The target is a carrier domain-containing protein from Actinomycetes, possibly just one domain of it.

Target sequence: MTSTQSTHSEVFTVVREVVSDILPEVTDIPGHKHLKDLGADSVDRVEIILALMDHFGVQAPMSDFSAVPDVDRLVAFLAERSTR

Starting nanobody (both chains numbered sequentially): QVQLQESGGGLVQAGGSLRLSCAASGTDIRLGIAGWYRQAPGKEREFVATILTNGTTYYADSVKGRFTISRDNAKNTVYLQMNSLKPEDTAVYYCAVLRALSVDRPSIEFYWGQGTQVTVSS

The predicted pose of the binder on its target:
Amino acid sequence: MTSTQSTHSEVFTVVREVVSDILPEVTDIPGHKHLKDLGADSVDRVEIILALMDHFGVQAPMSDFSAVPDVDRLVAFLAERSTR
Amino acid sequence: QVQLQESGGGLVQAGGSLRLSCAASGTDIRLGIAGWYRQAPGKEREFVATILTNGTTYYADSVKGRFTISRDNAKNTVYLQMNSLKPEDTAVYYCAVLRALSVDRPSIEFYWGQGTQVTVSS
């Protein structure tokens, strides 16, 4: 890979920004909560995931994200696969 | 100001084909994630297809193998080719574009079209 991989902290910062853009009423993003528990409907969750995959250069089946139980695991999933 | 205009919807017999178009103005579709979503009466809006900035595509399981998303950068337009249409594909189809505002700390804007009706009769 020719890109620098993002750290967990860097990934969490981006996840927070994306979630806040799509769910502007959310002011706190606890890592142990699932996106649906922050008020994200199914379209919101797809939009968040797509934005994050695009940003980090992640190529994974969408179904891989359906098993991710909370924001912390989403951050870890992205950090492990980030090409940026 | 970003505007998305869908077209190409209509009434079609089951097994038929339609091609939806989403003409964008005020943004370059190469710089954003384009997608199609749909909503049937009494149901939640659901994901159909998307094309990422690098050209990678994703599809809902219910449409894989039948629908194809593409874009024409010269026309600033996104397409959804819908083949082998079924009555359950009946819905209002919406185009959406998500545009990243920053590479390092992405702040995104998202835009929706007004929708185009697709009706598939048996």
């Amino acid at each position: 890979m020719t890109s620098t991989q993002s750290t967990h902290s860097e990934v969490f910062t981006v996840v927070r920004e994306v979630v806040s853009d799509i769910l502007p009423e959310v002011t706190d993003i606890p890592g142990h909560k699932h996106l649906k528990d922050l008020g994200a409907d199914s379209v919101d969750r797809v939009e968040i995931i797509l934005a994050l995959m695009d940003h980090f250069g992640v190529q994974a089946p969408m179904s891989d994200f359906s098993a991710v139980p909370d924001v912390d695991r989403l951050v870890a999933f992205l950090a492990e696969r980030s090409t940026r | 100001q970003v505007q998305l205009q869908e077209s190409g919807g209509g009434l079609v017999q089951a097994g038929g084909s339609l091609r939806l178009s989403c003409a964008a103005s005020g943004t370059d579709i190469r710089l954003g994630i384009a997608g199609w979503y749909r909503q049937a009466p009494g149901k939640e809006r659901e994901f159909v297809a998307t094309i990422l900035t690098n050209g990678t595509t994703y599809y809902a399981d219910s449409v894989k193998g039948r629908f194809t998303i593409s874009r024409d950068n010269a026309k600033n337009t996104v397409y959804l080719q819908m083949n082998s249409l079924k009555p359950e594909d009946t819905a209002v189809y919406y185009c959406a574009v998500l545009r990243a505002l920053s590479v390092d700390r992405p702040s995104i804007e998202f835009y929706w079209g007004q929708g185009t009706q697709v009706t598939v009769s048996s």

All structures here are predicted, and every binding outcome is computed from them rather than measured.

How would you characterise the impact of the binder mutations L98H and R105N on the bound state?

Result: The bound state is predicted to be destabilised. In CDR3, H98 lies against target E47 as leucine does, and position 105 makes no lasting contact either way. Binder P106 loses target V14 and H55, while binder I33 and L101 pick up target A51 and H55, respectively. Neither mutation can be blamed alone, and the starting design stays.

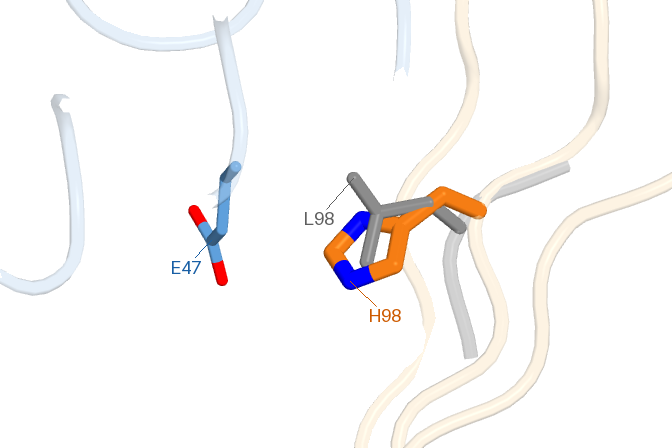
L98H beside target E47, with the old side chain gray, the new one orange and the target blue. Dashes in these pictures mark polar contacts in a single prediction; a bond that most other predictions lack is treated as absent in the text.

Would L52M with V103P help or hurt the interaction with the target?

Result: Help, according to the prediction. In CDR2, L52 only grazes target L50 and D54, whereas the longer, flexible methionine settles against both and reaches target M53. In CDR3, V103P gives up a faint contact with target H55, and binder T53 loses its backbone hydrogen bond to target D54. Fuller packing may contribute, but the mutations are not separated here. Both carry forward.

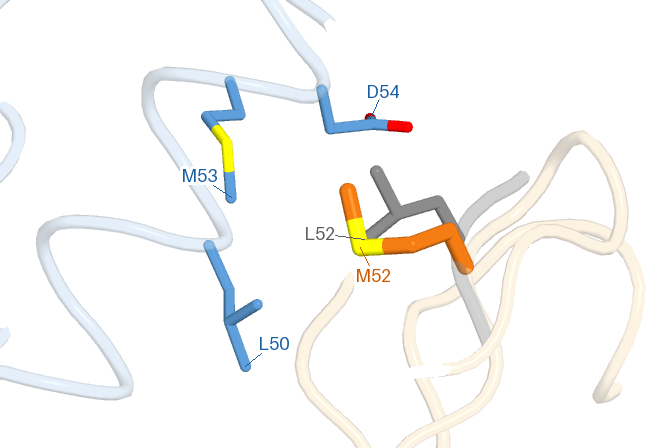
L52M with target L50, M53 and D54.

Does the variant with M52F and S107K represent an improvement in binding?

Result: No; predicted binding is neither better nor worse. F52 covers the same target residues as methionine, and K107 in CDR3 rests against target D21 without forming a salt bridge. Gains elsewhere, including framework packing on target V46 and L50, may offset losses such as the contacts of binder Y58 with target M53 and A60. Neither mutation is kept.

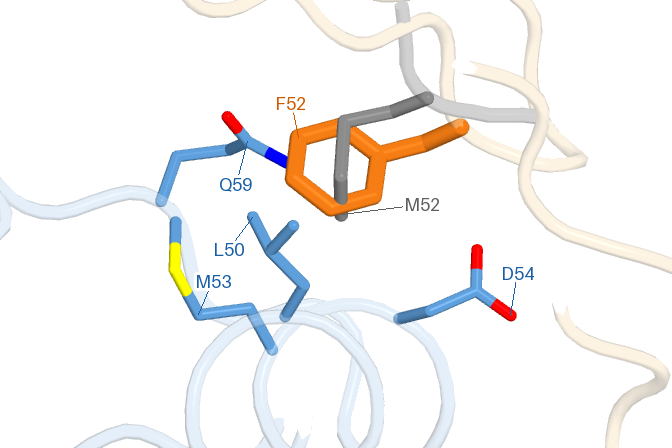
M52F with target L50, M53, D54 and Q59.

Does P106V improve binding to the target?

Result: No, it makes predicted binding far worse. This CDR3 proline touches target V14, E17 and H55, and valine merely trades E17 for target V18. The contacts do not explain so large a drop. A branched valine may suit the loop's shape poorly, though that is conjecture. P106 stays.

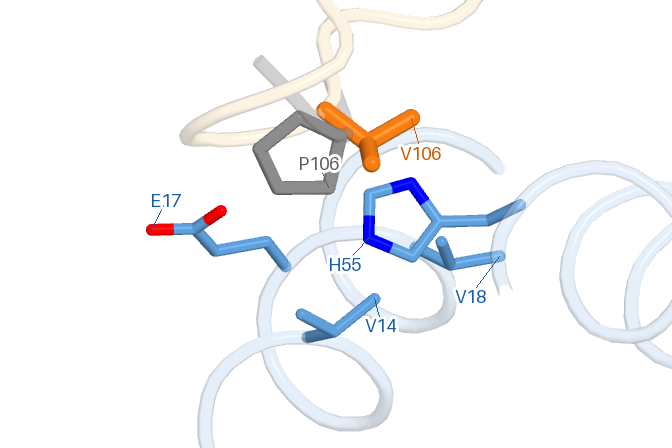
P106V with target V14, E17, V18 and H55.

Would the variant with M52L and I108L hurt the binder's grip on the target?

Result: Yes, it is expected to weaken binding. Leucine at 52 gives up methionine's close fit against target L50, M53 and D54. In CDR3, L108 keeps the backbone hydrogen bond to target D21 but exchanges target I22 for V18 and A51, while binder P106 loses target V14. The cost cannot be assigned to either mutation, and both are dropped.

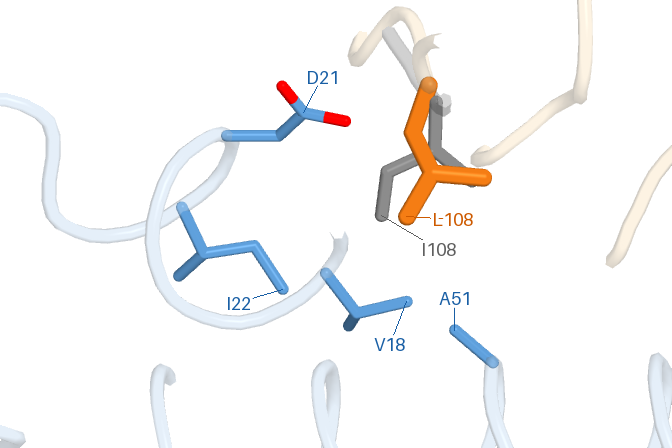
I108L with target V18, D21, I22 and A51.

What impact would F110R have on the bound state?

Result: The modelled bound state is stabilised. F110 in CDR3 contacts only target I22. Arginine preserves that packing, hydrogen-bonds to the I22 backbone and forms salt bridges with target D44 and E47. Its long hydrocarbon stem and positive tip probably suit a spot where a nonpolar residue adjoins acidic ones. Binder T53 also regains its backbone bond to target D54, and binder I108 reaches target A51. F110R joins the best design so far.

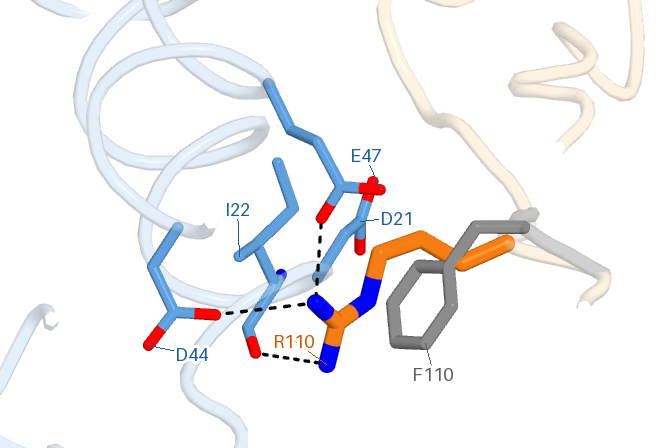
F110R with target D21, I22, D44 and E47.

Would I108R help or hurt the interaction?

Result: Hurt, the prediction says. I108 nestles among target V18, D21, I22 and A51. Arginine gains a salt bridge to target D54 and a hydrogen bond to the target A51 backbone, but leaves both V18 and I22, and binder R110 stops packing against target I22 too. The new polar contacts apparently cannot repay the lost hydrophobic ones, so I108 stays.

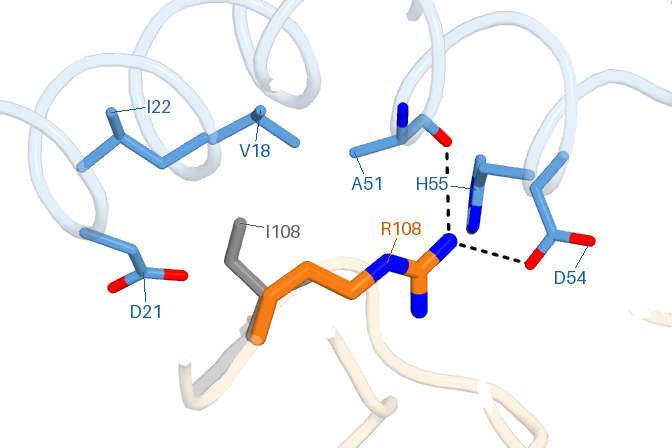
I108R with target V18, D21, I22, A51, D54 and H55.

Does I108L on its own represent an improvement in binding?

Result: No; computed binding is about the same. Leucine retains the backbone hydrogen bond to target D21 and the packing against target D21, I22 and A51. It loses target V18, and binder R110 loses its hydrogen bond to target I22. A similarly sized hydrophobic side chain seems to serve about as well here. The best design so far is unchanged.

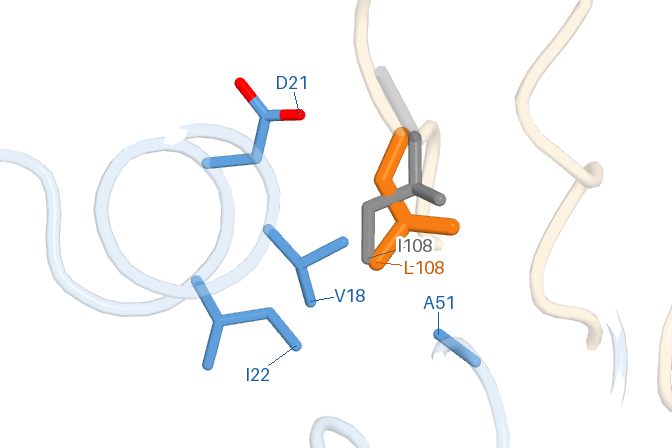
I108L among target V18, D21, I22 and A51.

Do T53I and L98R together improve binding to the target?

Result: No, they make predicted binding worse. In CDR2, I53 still touches target D54 but lacks threonine's hydrogen bonds to it. R98 adds a salt bridge to target E47, yet binder R110 loses its bridge to target D44 and its hydrogen bond to target I22. The missing bonds at 53, or two arginines competing for one acidic patch, could be responsible. Neither mutation is kept.

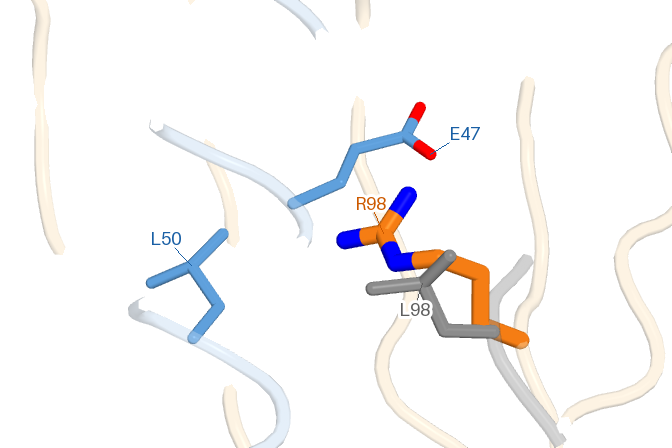
L98R with target E47 and L50.

Would the variant with Y58R and P106M hurt the binder's grip?

Result: Yes, it is predicted to weaken binding. In CDR2, R58 reproduces tyrosine's packing against target M53 and M62 and its hydrogen bond to the target A60 backbone. Binder P106 only brushes target E17 and D21 in this design, and methionine brushes just D21. Such similar contacts leave the decline unexplained. The variant is set aside.

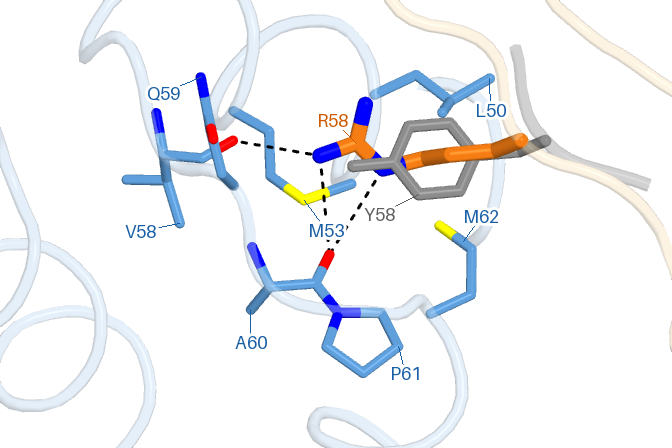
Y58R with target M53, A60, P61, M62 and their neighbours.

How would you characterise the impact of I33Y and R110N on the bound state?

Result: The bound state is predicted to be greatly destabilised. In CDR1, Y33 keeps isoleucine's contacts with target L50 and D54 and adds packing and a hydrogen bond at target A51. The short, neutral N110 hardly reaches target E47, forfeiting arginine's salt bridges and its hold on target I22. Binder T53 also loses contacts with target D54. The missing arginine plausibly matters, though the bulkier tyrosine may share the blame. Both are dropped.

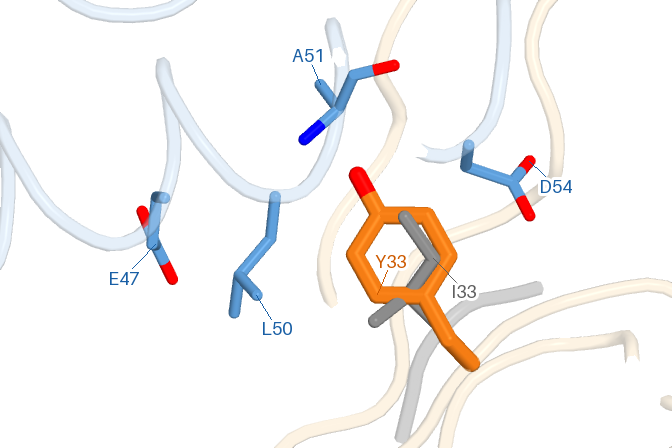
I33Y with target E47, L50, A51 and D54.

Would M52L with T56S help or hurt the interaction?

Result: Neither, really, in the prediction. Both CDR2 positions loosen: L52 only skims target L50 and D54, and S56 lacks threonine's hydrogen bond to target Q59. That this costs so little suggests that neither the methionine packing nor that bond is essential in this design. M52 and T56 remain.

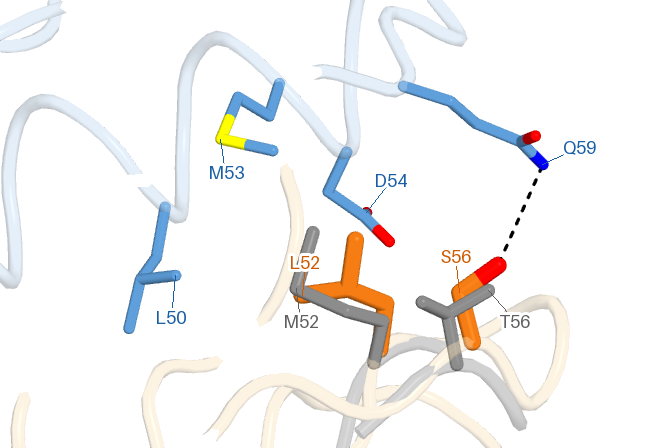
M52L and T56S with target L50, M53, D54 and Q59.

Does the variant with Y58D and R110P represent an improvement in binding?

Result: No, a predicted regression. D58 hydrogen-bonds to the backbone of target M62 instead of A60 and loses the ring's packing against target M53 and M62. P110 still touches target I22 but cannot pair with target D44 or E47. Both mutations also make the binder more negative against an acidic surface, so either could be costly. Neither carries forward.

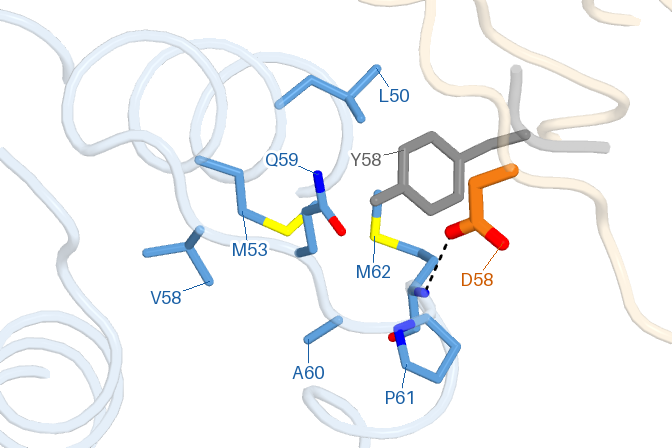
Y58D with target M53, A60, P61, M62 and their neighbours.

Does S107E improve binding to the target?

Result: No, it is computed to be roughly neutral. Serine and glutamate alike make only glancing contact with target D21. Two acids might repel, but this side chain probably has room to point into solvent. S107 stays.

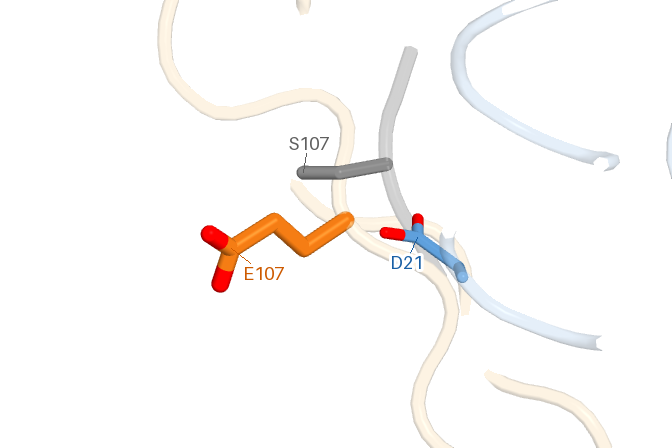
S107E beside target D21.

Would the variant with G32S and P106D hurt the binder's grip?

Result: No, binding is expected to hold steady. Position 32 in CDR1 has no persistent target contact before or after. D106 grazes target E17, much as proline does, and binder I108 loses target A51. Proline thus seems dispensable in this design, where it sits at the fringe of the interface. Neither mutation is adopted.

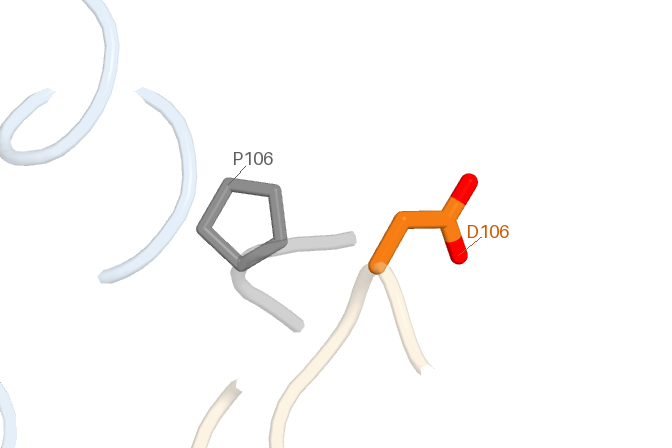
P106D, with the old binder laid onto the new pose and no target residue close enough to draw.

What impact would T50Y with I108L have on the bound state?

Result: The modelled bound state is stabilised. In CDR2, binder T50 touches only target L50, whereas tyrosine also lies against target E47 and hydrogen-bonds to it. L108 packs against target V18 and A51, leaving I22, and keeps its backbone bond to target D21. Binder R45 gains a backbone hydrogen bond to target S42 and a salt bridge to D44, and binder Y58 reaches target P61, although binder T53 and W112 lose some contact. Since I108L alone is neutral, T50Y probably drives the gain, perhaps with leucine's help. Both carry forward.

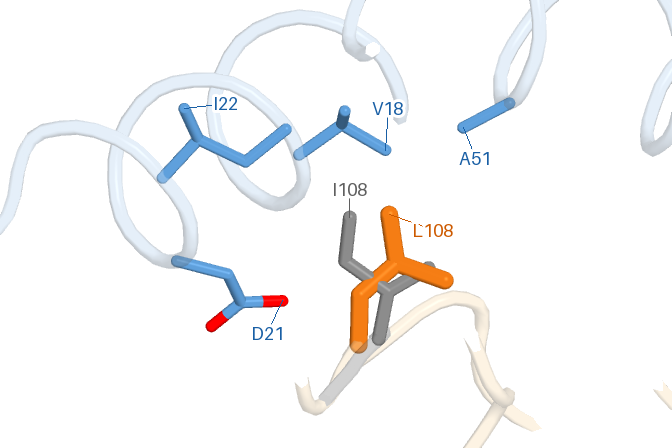
I108L beside target V18, D21, I22 and A51.

Would L98I with S107N help or hurt the interaction?

Result: Neither, really; predicted binding is about the same. I98 rests against target E47 as leucine does, and N107, like serine, scarcely meets target D21. These conservative CDR3 mutations appear to preserve the interface, and the best design so far stands.

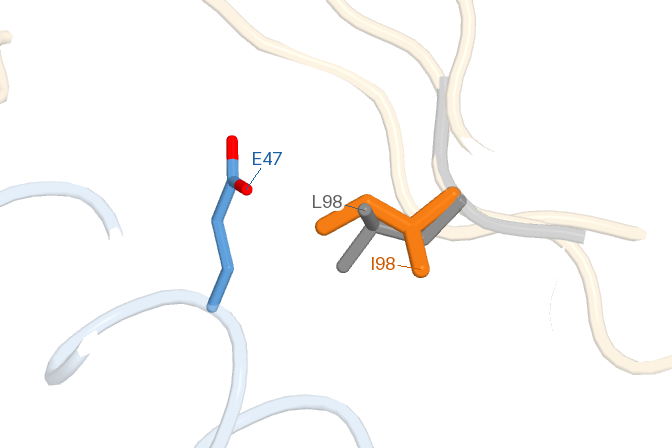
L98I beside target E47.

Does the variant with Y50W and R110L represent an improvement in binding?

Result: No, it is a predicted regression. W50 still covers target E47 and L50 but loses tyrosine's hydrogen bond. L110 gives up the salt bridges to target D44 and E47 and the contacts with target I22. Binder R45, T56 and Y58 lose contacts too. Nonpolar bulk seems a poor substitute for polar partners at this acidic patch, though each mutation's share is unknown. Both are dropped.

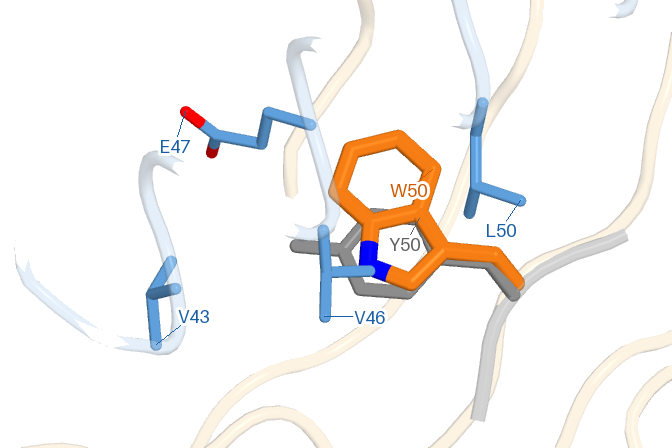
Y50W with target V43, V46, E47 and L50.

The best design overall carries T50Y, L52M, V103P, I108L and F110R. It is predicted to bind far better than the start, and its interface is modelled with confidence.

Final sequence: QVQLQESGGGLVQAGGSLRLSCAASGTDIRLGIAGWYRQAPGKEREFVAYIMTNGTTYYADSVKGRFTISRDNAKNTVYLQMNSLKPEDTAVYYCAVLRALSPDRPSLERYWGQGTQVTVSS

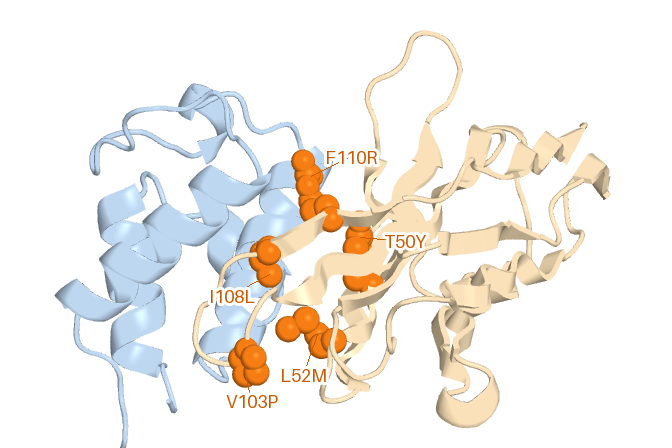
The final complex, with the target pale blue, the binder pale orange and side chains that differ from the start as orange spheres.

The predictions favor a binder that gives the target's acidic residues polar partners while covering the nonpolar surface between them. The clearest case is arginine at binder position 110, spanning target I22, D44 and E47. Tyrosine at binder position 50 appears to work similarly on target E47 and L50. Position 108 suits isoleucine or leucine, packed among target V18, I22 and A51 with its backbone bonded to target D21.

Around these, binder I33, M52 and Y58 cover the target surface from L50 to M62, binder T53 hydrogen-bonds to target D54, and framework Y37, R45 and F47 meet the target stretch from D41 to V46. The evidence for these side chains is weaker, since none is varied alone. Binder position 107 tolerates varied polar residues, and 98 accepts leucine or isoleucine.

The predictions argue against arginine at 108 and valine at 106 and, from paired mutations only, against replacing R110 or putting a charged residue at 58. An added salt bridge is not enough in itself: it seems to pay when the neighbouring packing and hydrogen bonds survive.